User: The target is a Vibrio transcriptional antiterminator, or one domain of it: MISCDKYDFIELACLFKLKVSLAMLSGEQIEGVAHNTKIGADRVEYLILTHWVVDETDAKETAVRLDDIHTMSAKTPNPHFTTIHINDV

The starting design is an antibody Fv: VH: EVQLVQSGAEVKKPGSSVKVSCKASGGRFRFYAYSWVRQAPGQGLEWMGAILPIIGSINYAQKFQGRVTITADESTSTAYMELSSLRSEDTAVYYCARDYGLIPVLEYWGQGTLVTVSS VL: NFMLTQPHSVSESPGKTVTISCTRSSGSIDDSTVQWYQQRPGSAPTTVIYENSKRPSGVPDRFSGSIDSSSNSASLTISGLKTEDEADYYCQSYDFSINSFIFGGGTKLTVL

Predicted structure:
Amino acid sequence: MISCDKYDFIELACLFKLKVSLAMLSGEQIEGVAHNTKIGADRVEYLILTHWVVDETDAKETAVRLDDIHTMSAKTPNPHFTTIHINDV
Amino acid sequence: EVQLVQSGAEVKKPGSSVKVSCKASGGRFRFYAYSWVRQAPGQGLEWMGAILPIIGSINYAQKFQGRVTITADESTSTAYMELSSLRSEDTAVYYCARDYGLIPVLEYWGQGTLVTVSS
Amino acid sequence: NFMLTQPHSVSESPGKTVTISCTRSSGSIDDSTVQWYQQRPGSAPTTVIYENSKRPSGVPDRFSGSIDSSSNSASLTISGLKTEDEADYYCQSYDFSINSFIFGGGTKLTVL
């Protein structure tokens, strides 16, 4: 389970609608705008990303398990940070 | 309601240090960046540095690098600025200001703290 | 590293319109947003424009902000001037290359 400090950082990203790049523990990279967190029907907590897909008019949502995220990097420039470490490899 | 309340006015000798406090209320202290901005008598605003407590990110203006130390205490929701090796030209009103986290906008300002450096 | 240049002072009569310029010395004005702060004598600054043209709640709509990329500048426009608008005005931008807030030198607005 992620620490309270790391959850707070996920919440911060959602509050400010950051465009982020997630490096997953699997090695996969996922990009999108941090929208909110949700508890799924499986009682597992997810970060909901939104992103635009070529040739579509609406943003699509991707649900990412918080426990599967290795790092979160800001893709929108900000004065304070670039990358936060969420879970250990 | 957001409030930034600063410590009181100080009179200092050249060569000494001053530490100004800024107690924040309203919102979660660690989610916002706190900047320090000074204004010498009759002059403009000068940014000194900022801290974002959630990650401990600290940035200093080049002019003050080596003389300024900015810290935060999350348990008391208080940001601090310490300026060392004071000179007469450091006489100014020192403001804390909360930026809106991840955008460079100074949304809320403290009342200011007058620091007078006299021999 | 860039500077923001403002006129030292401007004056205008009540009811008229004034524009305060803010010119960026190097790089593009479009690289970061521009904020405008009002400071009355003896008081802390307050935000009147953020993100180039947005007004905080409580700021009258006679305050407007704009960007002119061709002159590499921002402007604060105050229409329907009132005596209470007499204050110092500062523009501010951000330099991501040095992670620093950059303030203009300030403009004293006198309402005569």
């Amino acid at each position: 389970m992620i620490s309270c400090d790391k959850y707070d950082f996920i919440e911060l990203a959602c509050l400010f609608k950051l465009k982020v790049s997630l490096a997953m523990l699997s090695g996969e990279q996922i990009e999108g705008v941090a929208h909110n967190t949700k508890i799924g029907a499986d009682r597992v907590e997810y970060l909901i990303l939104t992103h635009w897909v070529v040739d579509e008019t609406d943003a699509k949502e991707t649900a990412v398990r918080l426990d599967d995220i290795h790092t979160m990097s800001a893709k929108t420039p900000n004065p304070h940070f670039t990358t936060i470490h969420i879970n250990d490899v | 309601e957001v409030q930034l309340v600063q410590s009181g006015a100080e009179v200092k000798k050249p060569g000494s240090s001053v530490k100004v406090s800024c107690k924040a209320s309203g919102g979660r202290f660690r989610f916002y960046a706190y900047s320090w901005v000074r204004q010498a008598p009759g002059q403009g605003l000068e940014w000194m540095g900022a801290i974002l407590p959630i990650i401990g990110s600290i940035n200093y203006a080049q002019k003050f690098q080596g003389r300024v130390t900015i810290t935060a205490d999350e348990s008391t929701s208080t940001a601090y600025m310490e300026l060392s090796s004071l000179r007469s030209e450091d006489t100014a009103v020192y403001y804390c200001a909360r930026d809106y986290g991840l955008i460079p906008v100074l949304e809320y300002w403290g009342q200011g703290t007058l620091v007078t450096v006299s021999s | 590293n860039f500077m923001l240049t403002q006129p030292h002072s401007v004056s205008e009569s009540p009811g008229k319109t004034v524009t305060i310029s803010c010119t960026r010395s190097s790089g593009s004005i479009d690289d970061s947003t521009v904020q405008w702060y009002q400071q009355r004598p003896g008081s802390a600054p307050t935000t009147v424009i953020y993100e180039n043209s947005k007004r905080p709640s409580g700021v009258p709509d006679r305050f407007s902000g704009s960007i002119d990329s061709s002159s590499n500048s921002a402007s604060l426009t105050i229409s329907g001037l009132k005596t209470e608008d007499e204050a110092d005005y500062y523009c501010q931008s951000y330099d991501f290359s040095i992670n620093s807030f950059i303030f203009g030198g300030g403009t004293k607005l006198t309402v005569l």

How does it sit?

Reply: Every structure and outcome here is computed, not measured. Numbering is sequential along each chain, and residues without VH or VL are the target's.

CDR-H1 sets arginines against D5, D8 and E11, and aromatic rings against L12, L15 and F16. CDR-H2 covers F9, F81 and I84. In CDR-H3, VH L102 lies between the helix carrying L12 and the loop carrying H80, while CDR-L3 meets P77 to P79.

User: What does VH I55L+I103T do?

Reply: VH I55 in CDR-H2 touches F9, F81 and I84; VH I103 in CDR-H3 has no steady contact. Predicted binding is stronger, making this the running best. The leucine adds H80 and the threonine grazes P79, while CDR-H1 loses two salt bridges. Leucine may fit the hydrophobic patch better, but either change could be responsible.

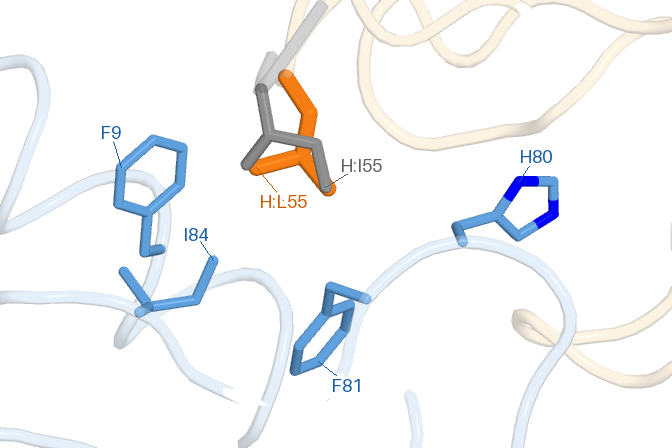
VH I55L beside F9, H80, F81 and I84, with the old side chain gray, the new orange and the target blue. In every panel, a dashed line is a polar contact in that particular model; some don't hold up in repeat predictions, and the text doesn't count them.

User: And VH F31W+S57D?

Reply: VH F31 in CDR-H1 rests on E11, L12 and L15; VH S57 in CDR-H2 brushes H80. The modelled interface deteriorates sharply, leaving no reliable pose. Tryptophan may be too large, or aspartate unwelcome near an acidic target.

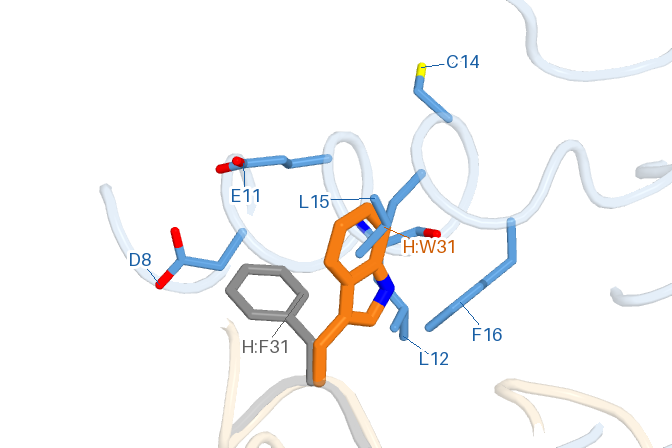
VH F31W overlaid on the earlier pose, near E11, L12 and L15.

User: What about VH F31Y + VL Y94L?

Reply: VH F31 lies on the helix, and VL Y94 in CDR-L3 on P79. The pair is predicted to impair binding. The new tyrosine keeps L12 and L15 but misses E11, and the leucine touches N78 and P79. Either replacement may pack less snugly than the original ring.

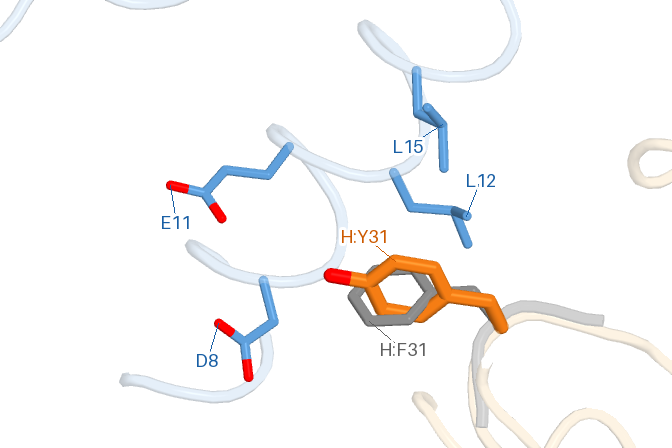
VH F31Y with D8, E11, L12 and L15.

User: How does VH D99S+G101F fare?

Reply: In CDR-H3, VH D99 skims H80 and VH G101 skims F16. This comes out far behind in the prediction, without a dependable pose. A ring may not fit where glycine sits, though the serine could also matter.

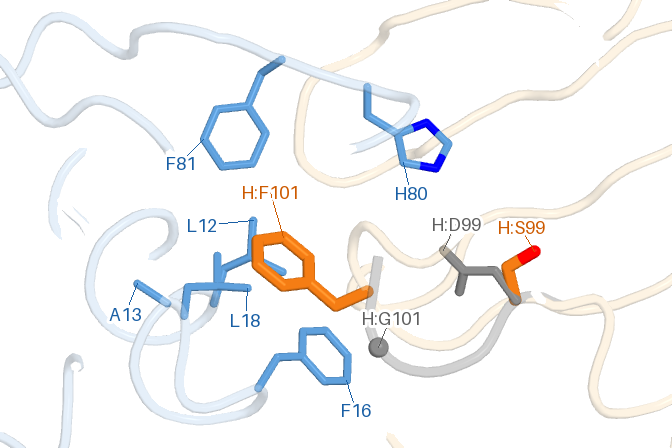
VH D99S+G101F overlaid on the earlier pose, near F16 and H80.

User: And VH Y32A alone?

Reply: VH Y32 in CDR-H1 leans against F16. The change is expected to reduce affinity. Alanine makes no lasting contact, suggesting that the ring usefully covers F16.

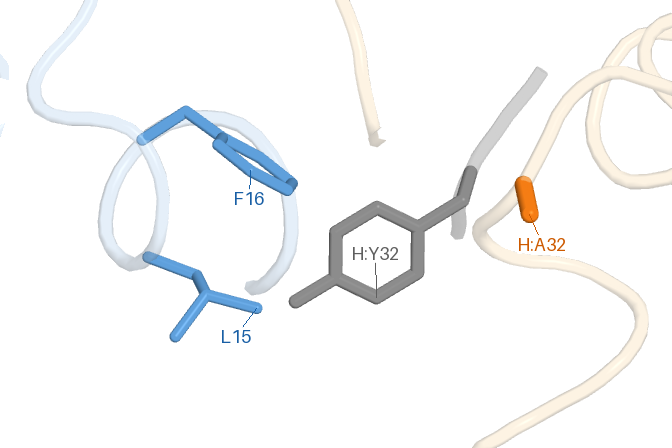
VH Y32A beside L15 and F16.

User: What happens with VH R30Y+L55S?

Reply: VH R30 in CDR-H1 forms a salt bridge with D8; VH L55 contacts F9, H80, F81 and I84. Predicted binding is much weaker, and the placement is uncertain. Losing the charge pair, the hydrophobic cover or both could explain it.

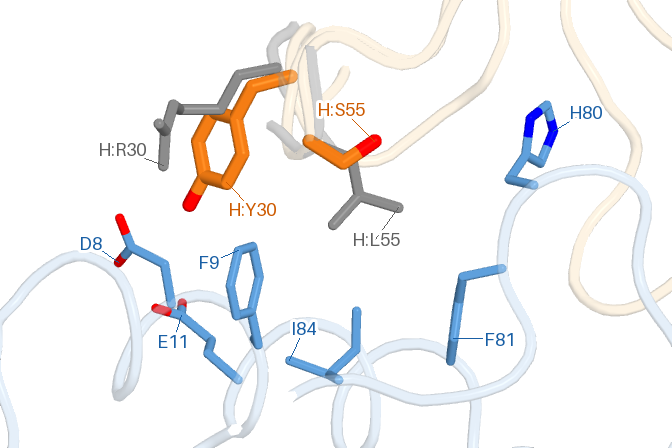
VH R30Y+L55S overlaid on the earlier pose, near D8, F9, F81 and I84.

User: And VH D99R+T103L?

Reply: VH D99 and VH T103 only just reach H80 and P79, respectively. The pair is expected to reduce affinity greatly. No trustworthy pose emerges; perhaps the long, charged arginine fits poorly beside H80, though its effect is not isolated.

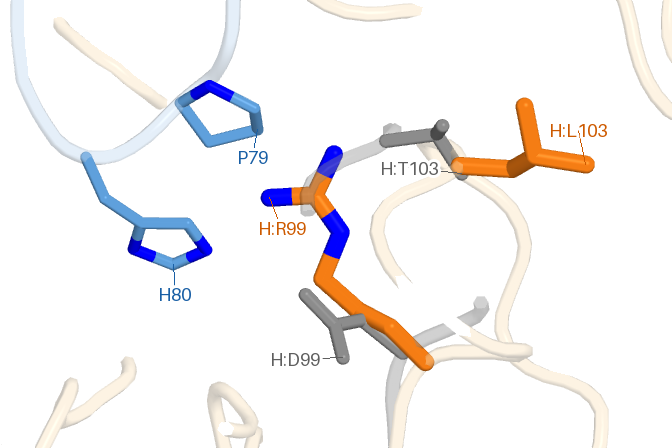
VH D99R+T103L overlaid on the earlier pose, near P79 and H80.

User: What of VH R28Y+P104W?

Reply: VH R28 in CDR-H1 pairs with E11 and lies against L15; VH P104 in CDR-H3 meets P79. The modelled interface deteriorates badly, with no settled arrangement. Tyrosine cannot supply the salt bridge, and tryptophan may crowd the target's loop.

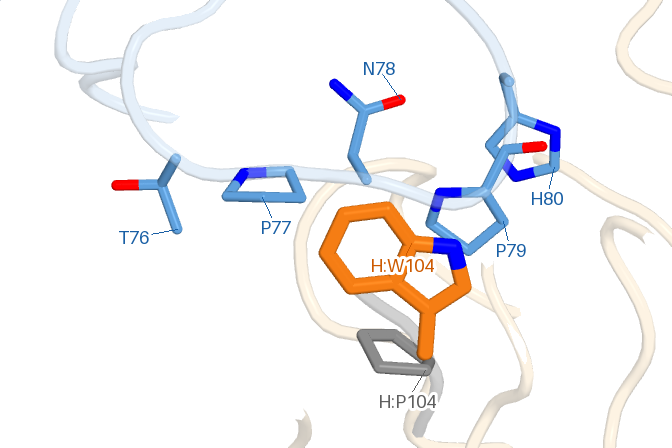
VH P104W overlaid on the earlier pose, near N78, P79 and H80.

User: And VH D99L by itself?

Reply: The aspartate has only a glancing contact with H80. The change is predicted to improve binding and joins the running best. Leucine hardly touches H80 either, but the VH L102 backbone gains a hydrogen bond to it. Removing a charge from a largely nonpolar neighbourhood may help CDR-H3 settle.

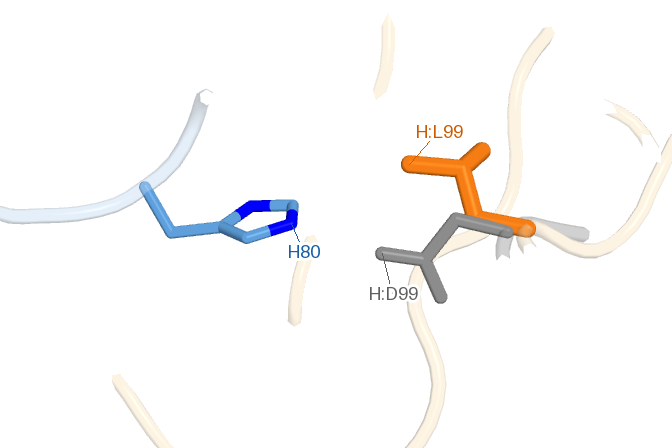
VH D99L beside H80.

User: What does VL F96L do?

Reply: VL F96 in CDR-L3 covers P77 and N78. Predicted binding is far weaker. Leucine retains only P77, and VH L102 loses its hydrogen bond despite gaining contact with N78 and F81. The broad ring probably helps position the target's loop.

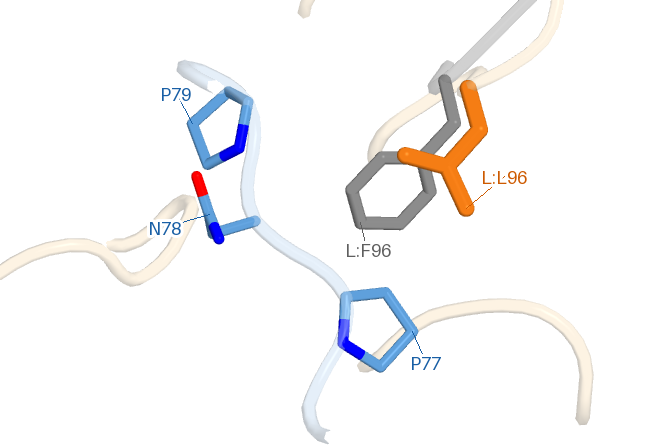
VL F96L with P77, N78 and P79.

User: How about VH G101Y + VL N99Y?

Reply: VH G101 grazes F16, and VL N99 in CDR-L3 grazes P79. The trial is predicted to impair binding severely and yields no reliable pose. One or both sites may lack room for a ring.

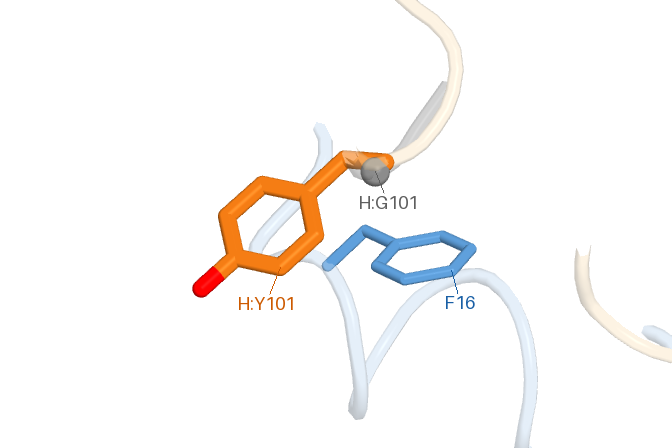
VH G101Y beside F16.

User: And VH F31Y+P104I?

Reply: VH F31 contacts E11, L12 and L15, and VH P104 contacts P79. In the prediction, this falls far behind. Those contacts persist and tyrosine hydrogen-bonds to E11, but the VH R28 salt bridge to E11 and the VH L102 hydrogen bond disappear. The hydroxyl may compete with the arginine, or CDR-H3 may need proline's rigidity.

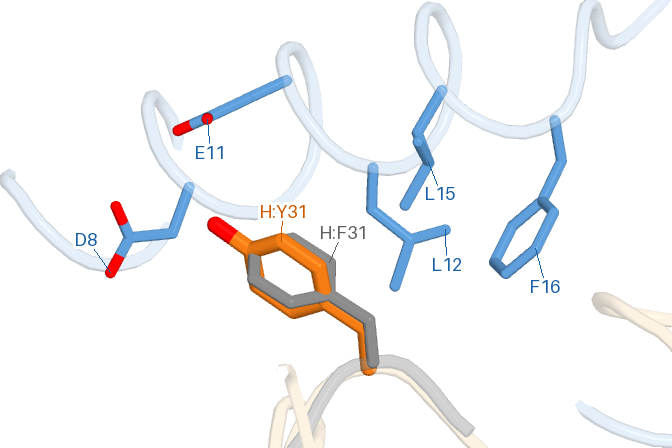
VH F31Y among D8, E11, L12, L15 and F16.

User: What about VH L52S?

Reply: VH L52 in CDR-H2 sits against H80. Expected affinity drops steeply. Serine and the VH G101 backbone both hydrogen-bond to H80, while VH L102 loses that bond and VH P104 leaves P79. New polar contacts apparently cannot replace nonpolar packing around the histidine.

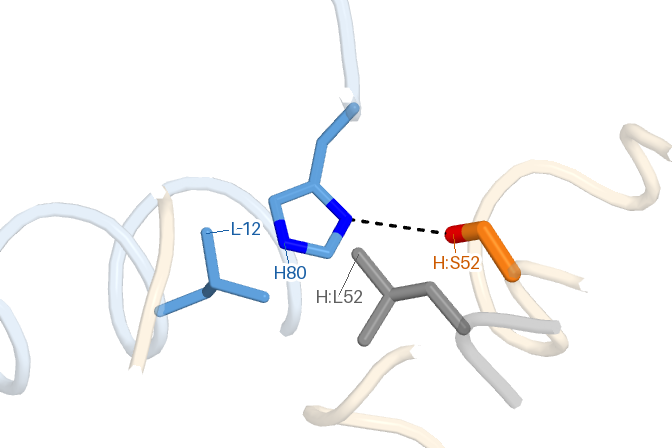
VH L52S with L12 and H80.

User: And VH L52F+I54L?

Reply: VH L52 touches H80, and its loop neighbour VH I54 touches D8 and L12. Predicted binding is about the same, so the running best stands. Phenylalanine adds L12, leucine adds F9 and CDR-H1 gains salt bridges, but VH L55 loses F81 and VH L102 loses L12 and F16. Gains and losses plausibly cancel.

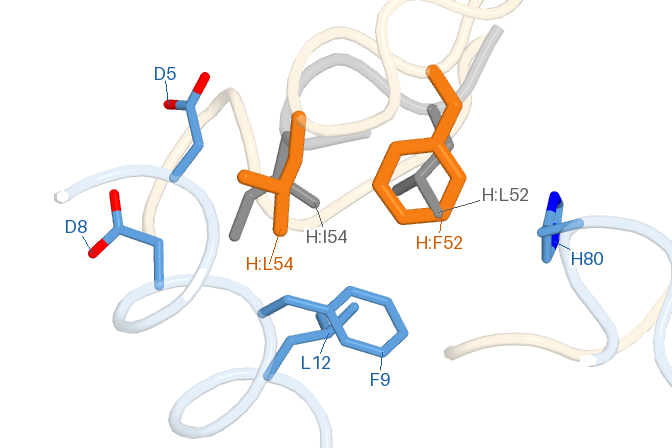
VH L52F+I54L with D8, F9, L12 and H80.

User: How does VH F31Y+G101T do?

Reply: VH F31 rests on E11, L12 and L15, while VH G101 brushes F16. The modelled interface deteriorates greatly. Tyrosine hydrogen-bonds to E11 and threonine presses on F16, yet the VH L102 bond to H80 goes. CDR-H3 may need glycine's small size or flexibility, though the tyrosine could share the blame.

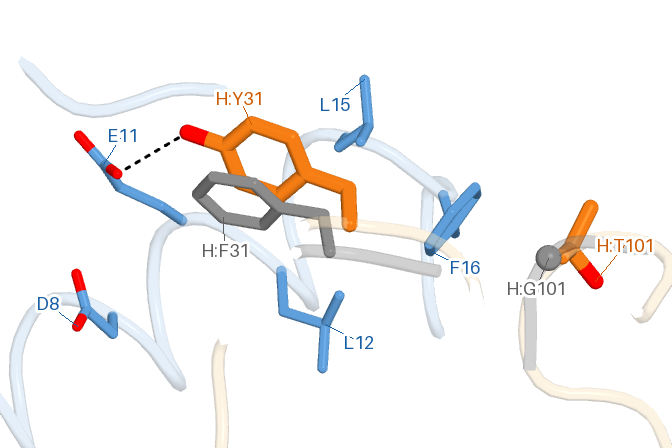
VH F31Y+G101T with E11, L12, L15 and F16.

User: And VH R30K+A33Y?

Reply: VH R30 pairs with D8, and VH A33, also in CDR-H1, lightly touches H80. Predicted binding is much weaker, with no credible pose. Since lysine keeps the charge, crowding by tyrosine seems likelier, but the trial cannot separate them.

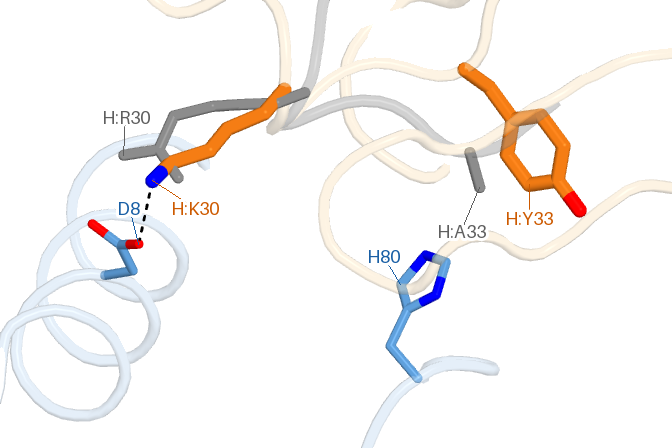
VH R30K+A33Y overlaid on the earlier pose, near D8 and H80.

User: What does VH P53H+I54L do?

Reply: In CDR-H2, VH P53 has no steady contact, and VH I54 meets D8 and L12. The pair is expected to enhance affinity and is carried forward. Histidine makes no stable contact and leucine keeps the same partners, so the contacts do not explain the gain.

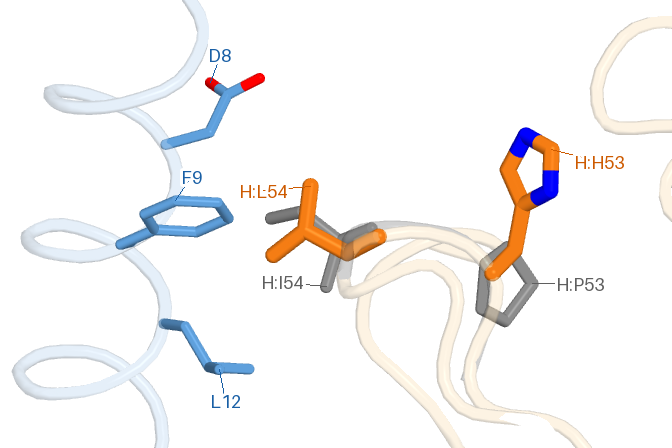
VH P53H+I54L with D8, F9 and L12.

User: And VH L102S + VL Y94V?

Reply: VH L102 nestles among L12, F16, L18 and H80, and VL Y94 lies on P79. This comes out far behind in the prediction and cannot be placed reliably. Serine probably leaves a hydrophobic hollow unfilled, and valine may cover P79 poorly.

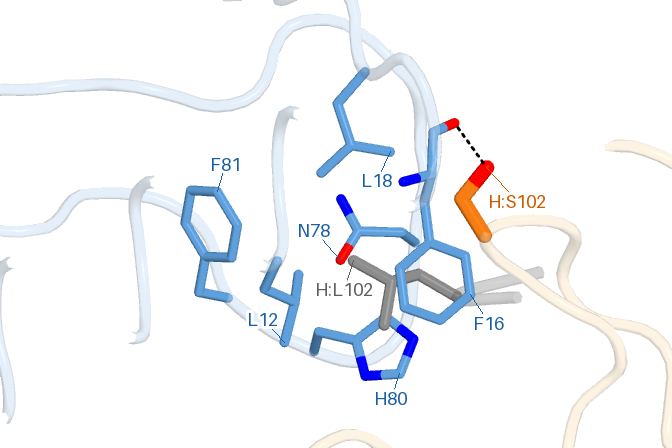
VH L102S overlaid on the earlier pose, near L12, F16, L18 and H80.

User: Which design is best overall?

Reply: It carries VH P53H+I54L+I55L+D99L+I103T: VH: EVQLVQSGAEVKKPGSSVKVSCKASGGRFRFYAYSWVRQAPGQGLEWMGAILHLLGSINYAQKFQGRVTITADESTSTAYMELSSLRSEDTAVYYCARLYGLTPVLEYWGQGTLVTVSS VL: NFMLTQPHSVSESPGKTVTISCTRSSGSIDDSTVQWYQQRPGSAPTTVIYENSKRPSGVPDRFSGSIDSSSNSASLTISGLKTEDEADYYCQSYDFSINSFIFGGGTKLTVL

Its predicted binding is far stronger than the start's, and its interface is modelled with confidence.

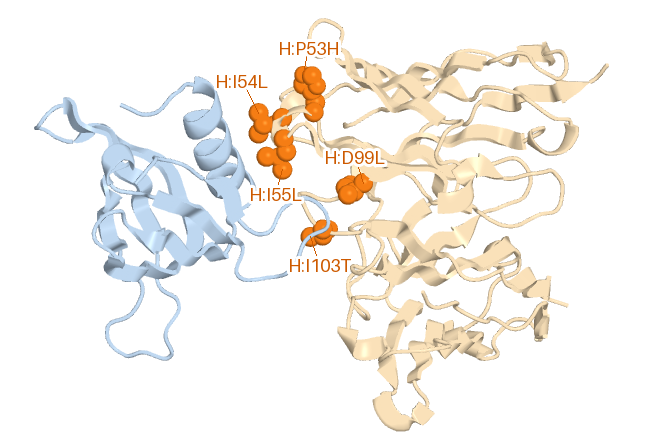
The whole final complex, with the target pale blue, the binder pale orange and side chains that differ from the start as orange spheres.

User: What does this target want from a binder?

Reply: The predictions favor a nonpolar centre with positive charge at one edge. VH L102 fills the space among L12, F16 and L18 and bonds to H80 through its backbone. VH L54 and VH L55 cover L12, F9 and F81, VH F31 lies along the helix, and VH R28 and VH R30 pair with E11 and D8. VH P104 and VL Y94 hold P79.

Single changes give the clearest guidance: an aromatic ring at VL 96 for P77 and N78, another at VH 32 for F16, and nonpolar side chains such as leucine at VH 52 and VH 99 beside H80. Paired changes argue, less certainly, against enlarging VH F31, VH A33, VH G101 or VH P104, and against putting serine at VH 55 or VH 102. Above all, the predictions favor preserving the packing around H80 over adding hydrogen bonds that disturb it.